The target is an ATP-binding protein from the Terrabacteria group, or possibly one domain of it: MSRLDSETKRKLREMGVPALVDALDVQDDTLTLGMVFEERIKLAVDDAHAAFTHSKVEGLIRRAGLRYPNADLRRLDLVEQRGLDRGVIAQLGTCQFIARQQNVVFQGFTGSGKSYLGSALAKQACVHRYRAHYIRMPDLEESWAAARDRAAGKEKWLRKYAAFTLLVIDEWLLDQPSDDVRSMLLELLERRYDAASTVFCTQYAKKDWHQRLGSGVHADAIMDRIVHNTLWIETGSTNMREHTAATS

The starting design is a helical minibinder of 66 residues: DEFEDDVFMAEDILYDFMFVDDSDPTAGDMEDFLRDVFGDDLDAIFAELRRRGSPDFSEFMRRLNA

The two are predicted to dock like this:
Amino acid sequence: MSRLDSETKRKLREMGVPALVDALDVQDDTLTLGMVFEERIKLAVDDAHAAFTHSKVEGLIRRAGLRYPNADLRRLDLVEQRGLDRGVIAQLGTCQFIARQQNVVFQGFTGSGKSYLGSALAKQACVHRYRAHYIRMPDLEESWAAARDRAAGKEKWLRKYAAFTLLVIDEWLLDQPSDDVRSMLLELLERRYDAASTVFCTQYAKKDWHQRLGSGVHADAIMDRIVHNTLWIETGSTNMREHTAATS
Amino acid sequence: DEFEDDVFMAEDILYDFMFVDDSDPTAGDMEDFLRDVFGDDLDAIFAELRRRGSPDFSEFMRRLNA
């Protein structure tokens, strides 16, 4: 069977299906001998769709800003080293928490693998074709400061960060936020409330968060936006517990 | 740099709305959401997506003009 001519390939690329052109172009006549047209087209479409999907996932991963691009949530040696419950990690790996707009907190001391897990979870979300973004809290603050100085930049910034299906904030509360940062966090987390999932990687236990957030009505409001639907996971411990934010 | 990131983000959002999201938003709803996110930059972002021959943008425009 002859290969597609150059003009047909050009038309298909113009129509936005370059992966199909590639799949058809590599179909070997000997490999497809005896196949009817419908079978050959199905084979080519399946190959093209797989390549297209793989390319989309790779793009999402590349743009997620991962601190550890090679992180992998499914590496058992890292789960065992950090004392993490394999069942909980497997459950997170399904990304069902994203479909349910649940938040996740990785809490543990320095060196316990929080940042690696944050990167790995963001990457796993990309594998499931979610729009994920990883950022350290100081870099988030710097990005906010730059946007604040532009006309209408605050609103654009808030809408962009609210629009990530998964947002991973590493080094959460390592420094105490300024008044301006607290106001931004309240607005951002309000927009993400029941709409998107946020992951917090922090060394600070929940009991310390209120004080580090400034111990006022903003701190209460920020906490309320996080804890209502959140999976709390300690790193460096064999005990991990799912906690709901609901208390009567 | 920021513009390039915005172009990719807009493309990813269009793909999600059209092929992943269960809510089945109209093309008008998609445009309104992108206008909210990107404001006055959106026209330049769309021009760049058109220039690149983005398949996602082409499908979005097909739905918008339907």

The site is strongly basic. Target residues K56, R63, R129, R131, R150, K156, R159 and K160 lie alongside the hydrophobic F52, L60 and F164. The binder meets them mainly through its acidic first helix, with support from helices 2, 3 and 4. All structures and binding effects described here are computed, not measured.

## Mutant 1: M9R and F38Y

Binder M9, in helix 1, rests against target K160 and F164, while binder F38, in helix 2, grazes target K156. The computed result of M9R with F38Y is much weaker binding than the starting design's. No reliable pose emerges. An arginine may be repelled by the basic site, although its effect cannot be separated from the tyrosine's.

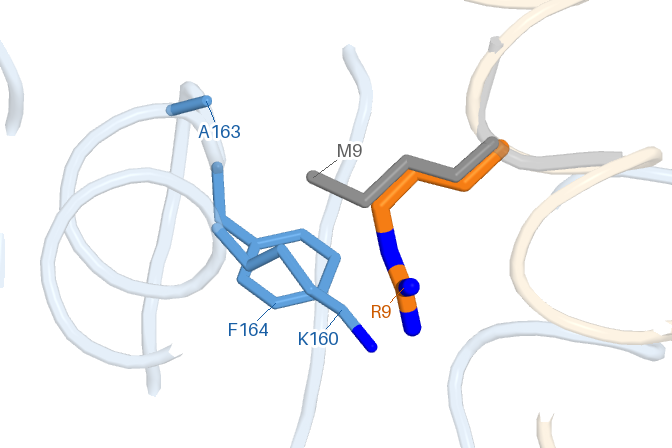
M9R overlaid on the starting pose near target K160, A163 and F164, with the old side chain gray, the new one orange and target residues blue. These views use one predicted model apiece and draw its polar contacts as dashes; only those that persist from model to model count as bonds in the text.

## Mutant 2: V37F and F38Y

In binder helix 2, V37 lies against target R159 and F38 brushes target K156. V37F with F38Y appears to impair predicted binding severely. The binder has no well-defined placement, perhaps because this helix cannot accommodate the added bulk.

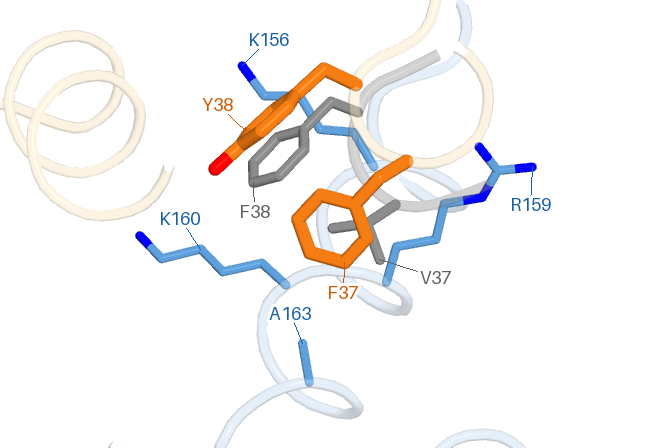
V37F and F38Y near target K156, R159, K160 and A163.

## Mutant 3: F33L and D41W

Binder F33, in helix 2, just reaches target A163, and D41, in helix 3, forms a salt bridge with target K156. F33L and D41W give what is predicted to be a far poorer binder. The complex is too uncertain to inspect, but losing the carboxylate is a plausible cost.

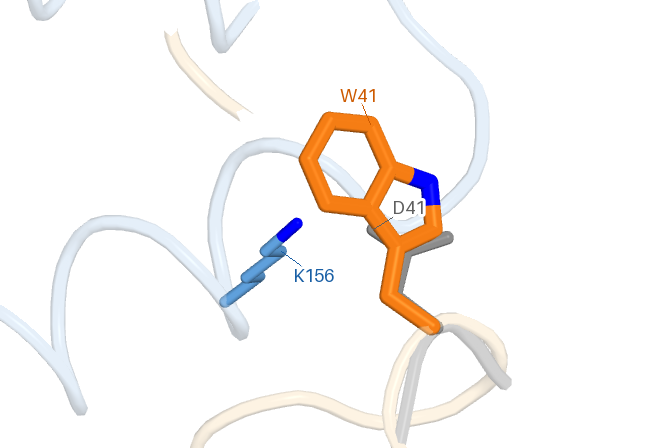
D41W overlaid on the starting pose beside target K156.

## Mutant 4: M9I and D16Y

In binder helix 1, M9 contacts target K160 and F164, and D16 pairs with target R131. Modelled binding after M9I and D16Y is much worse than that of the running best. No dependable pose results. Either the lost charge pair or the replacement of flexible methionine by a branched residue could be responsible.

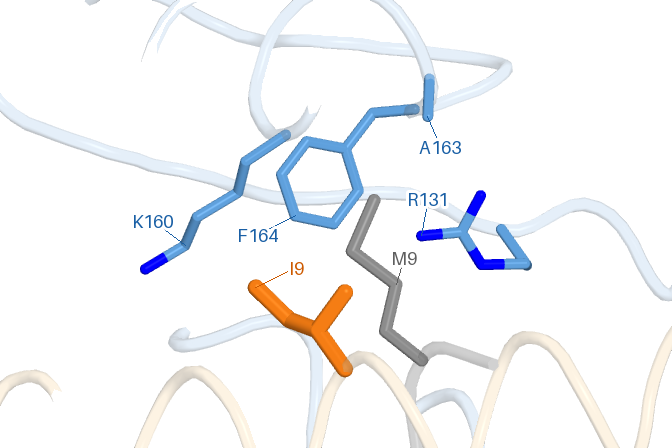
M9I near target R131, K160, A163 and F164.

## Mutant 5: E2H and D6M

Early in binder helix 1, E2 pairs with target R150, and D6 with target K156 and K160. E2H with D6M is expected to disfavor complex formation strongly. The binder finds no settled position, suggesting that one or both acids anchor this end of the helix.

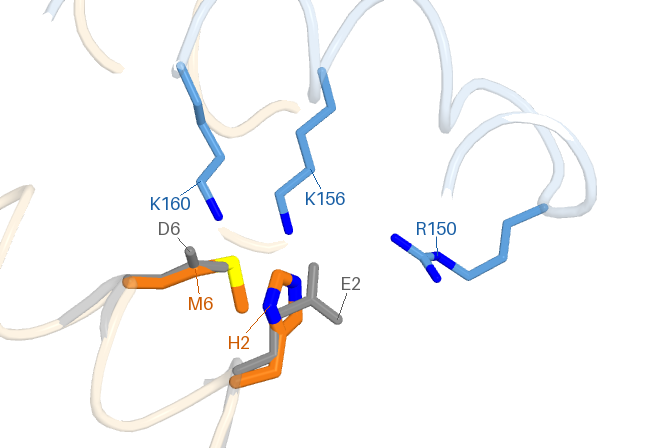
E2H and D6M overlaid on the starting pose near target R150, K156 and K160.

## Mutant 6: E11D and D16E

In binder helix 1, E11 only skims target K56, while D16 forms a salt bridge with target R131. For E11D with D16E, computed binding is much tighter. Binder D11 now pairs with target K56, and E16 keeps the R131 bridge while adding a hydrogen bond to target T165. Nearby contacts shift, and binder D36 loses target R159. Since charge is conserved, the gain probably comes from better-placed carboxylates. Both mutations enter the running best.

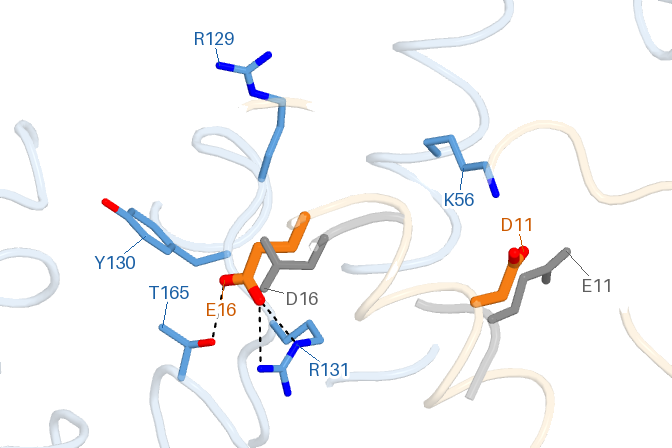
E11D and D16E with target K56, R129, Y130, R131 and T165.

## Mutant 7: D21R and D56Y

Binder D21, in a loop, has no stable target contact, and binder D56, in helix 4, pairs with target K56. D21R with D56Y appears to improve predicted binding. R21 hydrogen-bonds to target T165 despite the nearby positive charge of R131, whereas Y56 hardly meets target K56. That lysine switches from binder D11 to D12, and binder Y15 regains a hydrogen bond to target R129. The new bonds may outweigh the repulsion and lost bridges. Both mutations are carried forward.

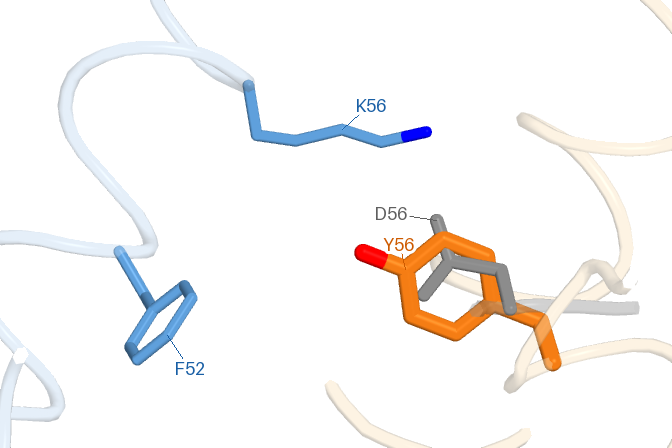
Binder D56Y beside target F52 and K56.

## Mutant 8: Y15L and V20Q

In binder helix 1, Y15 lies against target K56 and R129, hydrogen-bonding to the latter, and V20 contacts target R129 and Y130. With Y15L and V20Q, the binder is predicted to be far poorer than the running best. L15 touches target K56 and L60, and Q20 retains only target Y130. Both positions thus release target R129, which may explain the decline.

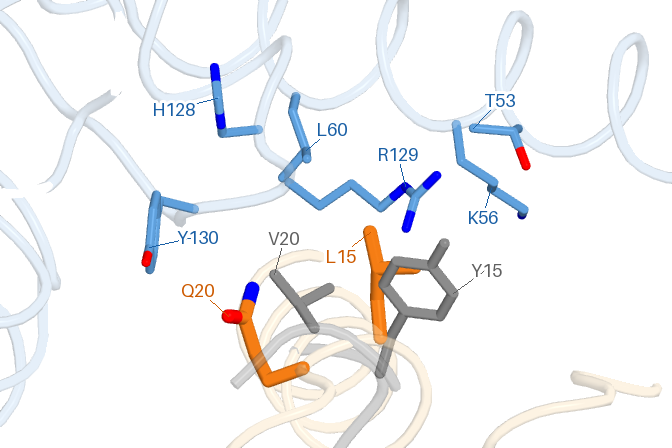
Y15L and V20Q near target K56, L60, R129 and Y130.

## Mutant 9: Y15W and V37Q

Binder Y15 spans target K56 and R129, and V37 now sits against target A163. Predicted binding after Y15W and V37Q is far worse than that of the running best. W15 covers target K56, L60 and R129 without the tyrosine's hydrogen bond, and Q37 bonds to the backbone of target R159. Binder E16 loses several contacts, so the larger ring may unsettle its neighbor, though Q37 could also contribute.

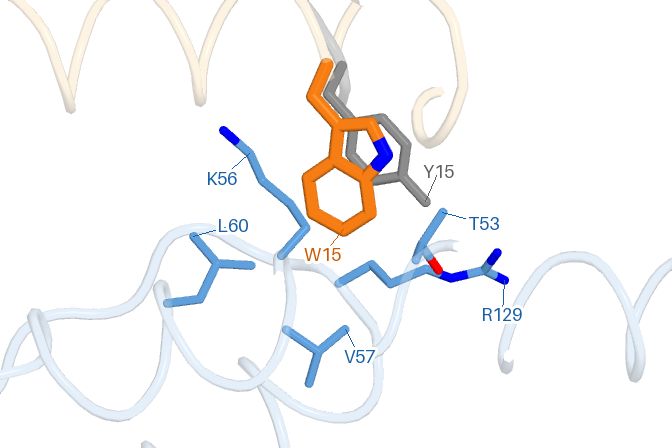
Y15W among target T53, K56, V57, L60 and R129.

## Mutant 10: D6E and F38V

Binder D6 pairs with target K156, while F38 makes no persistent target contact. D6E with F38V is expected to disfavor complex formation. E6 keeps the bridge and V38 stays clear of the target, but binder M9 and F33 lose target K160 and A163, respectively. The longer acid or the missing ring may shift the helices.

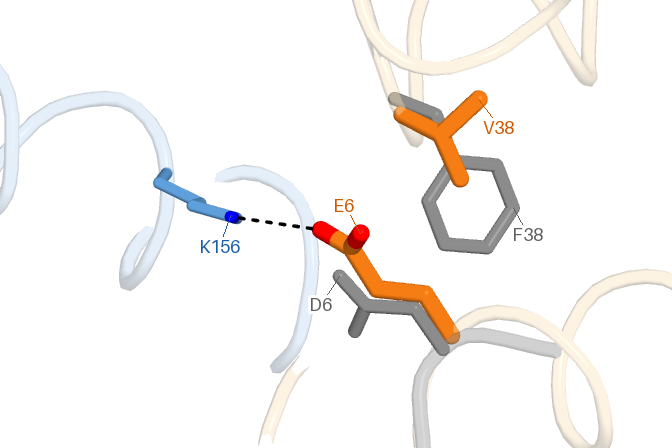
D6E and F38V near target K156.

## Mutant 11: F8S and Y15Q

In binder helix 1, F8 leans on target R63, and Y15 on target K56 and R129. The computed outcome of F8S with Y15Q is much weaker binding. No trustworthy pose remains. Aromatic rings offer broad surfaces to the long side chains of arginine and lysine, which these smaller polar residues probably cannot match.

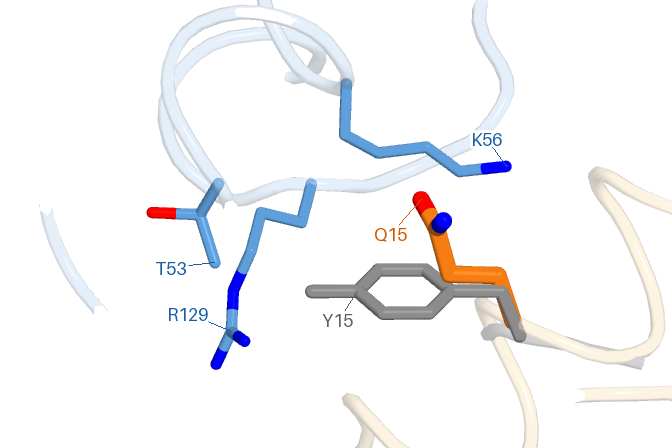
Y15Q overlaid on the running best's pose near target T53, K56 and R129.

## Mutant 12: V37I and Y56I

Binder V37 contacts target A163, and binder Y56 lightly brushes target K56. V37I with Y56I appears to improve modelled binding. I37 lies along target R159 and K160, while binder I56 and P55 both meet target F52. Binder D11 also recovers its bridge to target K56. Better nonpolar packing at either site is a likely reason, and both mutations join the running best.

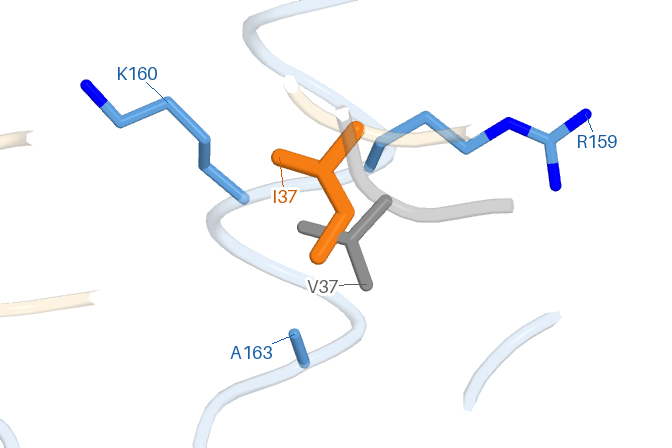
V37I with target R159, K160 and A163.

## Mutant 13: D12Q and I37D

Binder D12, midway along helix 1, bridges target K56 and R63 and touches L60 and R131. Binder I37 rests on target R159 and K160. D12Q and I37D yield a far poorer predicted binder than the running best. Q12 trades its salt bridges for hydrogen bonds to target K56 and the R129 backbone, and D37 makes only a backbone hydrogen bond to target R159. Lost charge pairing and lost packing may both matter.

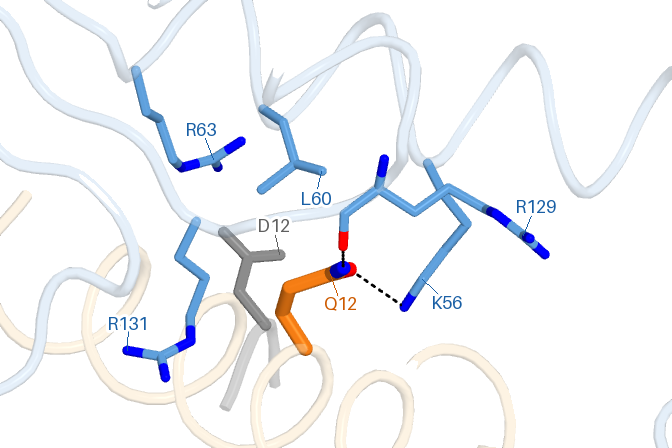
D12Q among target K56, L60, R63, R129 and R131.

## Mutant 14: D6H and M9E

Binder D6 pairs with target K156 and K160, and M9 lies against the latter. Computed binding after D6H and M9E is worse than that of the running best. H6 has no lasting contact. E9 forms a salt bridge with target R131 while binder E16 loses its own, so the new acid may merely compete for an occupied partner.

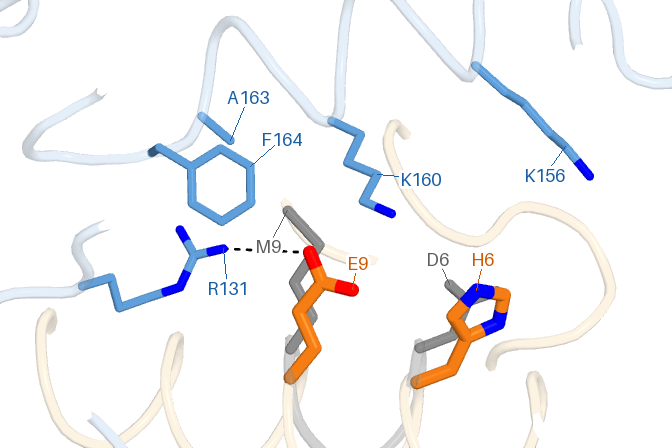
D6H and M9E near target R131, K156, K160, A163 and F164.

## Mutant 15: E16T and F38W

Binder E16 engages target Y130, R131 and T165, while F38 grazes target K156. E16T with F38W is predicted to disfavor complex formation. T16 reaches only target R131, with a hydrogen bond but no salt bridge, and W38 remains peripheral. Threonine probably lacks the length and charge this position favors.

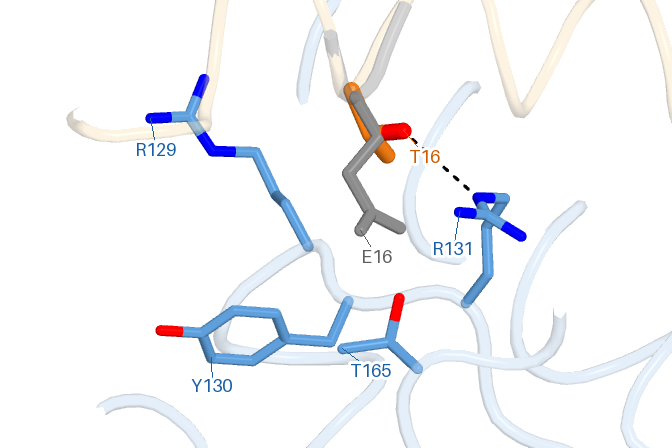
E16T with target R129, Y130, R131 and T165.

## Mutant 16: R21K and I56A

Binder R21 hydrogen-bonds to target T165 near R131, and binder I56 contacts target F52. For R21K with I56A, computed binding is weaker. K21 preserves the hydrogen bond, but A56 falls short of the target, and binder E16 loses its bridge to target R131. Either loss could account for the result.

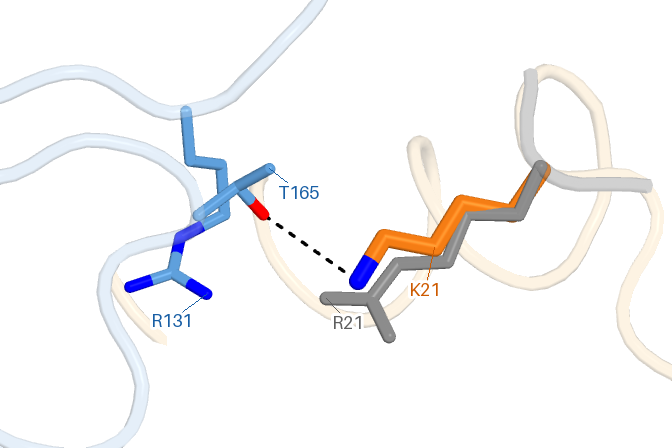
R21K beside target R131 and T165.

## Mutant 17: E2W and V20D

Binder E2 pairs with target R150 and K156, and V20 sits against target R129 and Y130. E2W with V20D appears to impair predicted binding greatly. W2 contacts target A147, R150 and W157, and D20 pairs with target R129. These gains seem not to repay the lost E2 bridges and the hydrogen bonds that binder Y15 and E16 lose to target R129 and the R131 backbone.

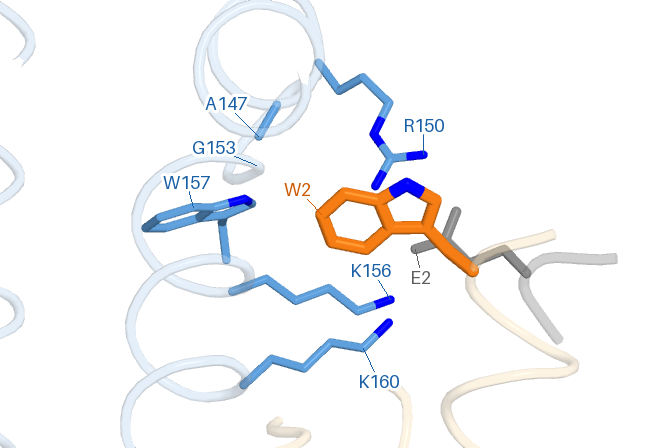
E2W near target A147, R150, K156 and W157.

## What the target favors

The best design overall is mutant 12, which carries E11D, D16E, D21R, V37I and D56I and is predicted to bind far better than the start: DEFEDDVFMADDILYEFMFVRDSDPTAGDMEDFLRDIFGDDLDAIFAELRRRGSPIFSEFMRRLNA

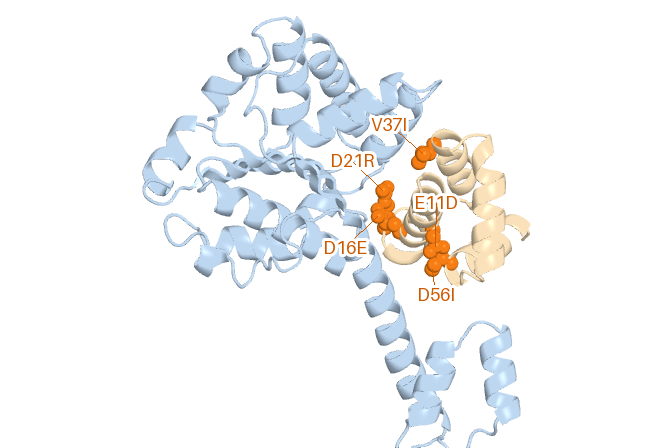
The final complex, with the target pale blue, the binder pale orange and side chains that differ from the start as orange spheres.

Because every mutant changes two residues, preferences at single positions are inferences. The predictions favor a precisely spaced acidic face on binder helix 1: E2 for target R150 and K156, D6 for target K156 and K160, D11 for target K56, and D12 for target K56 and R63. At binder position 16, glutamate has the reach to engage target Y130, R131 and T165 together. Beyond this helix, binder D41 pairs with target K156, and R21 offers a hydrogen bond to target T165.

They also favor nonpolar surface among the charges. On the binder, this means aromatic F8 against target R63, Y15 with both packing and a hydrogen bond at target R129, flexible M9 along target K160, and V20 beside target Y130. Isoleucine suits binder position 37, against target R159 and K160, and position 56, against target F52.

The changes to avoid, on these predictions, are neutralizing the paired acids of helix 1, replacing binder Y15, and putting polar or charged residues at binder positions 9, 20 and 37. Although the site is basic, every mutant that places an acid at one of those packing positions is predicted to bind less well.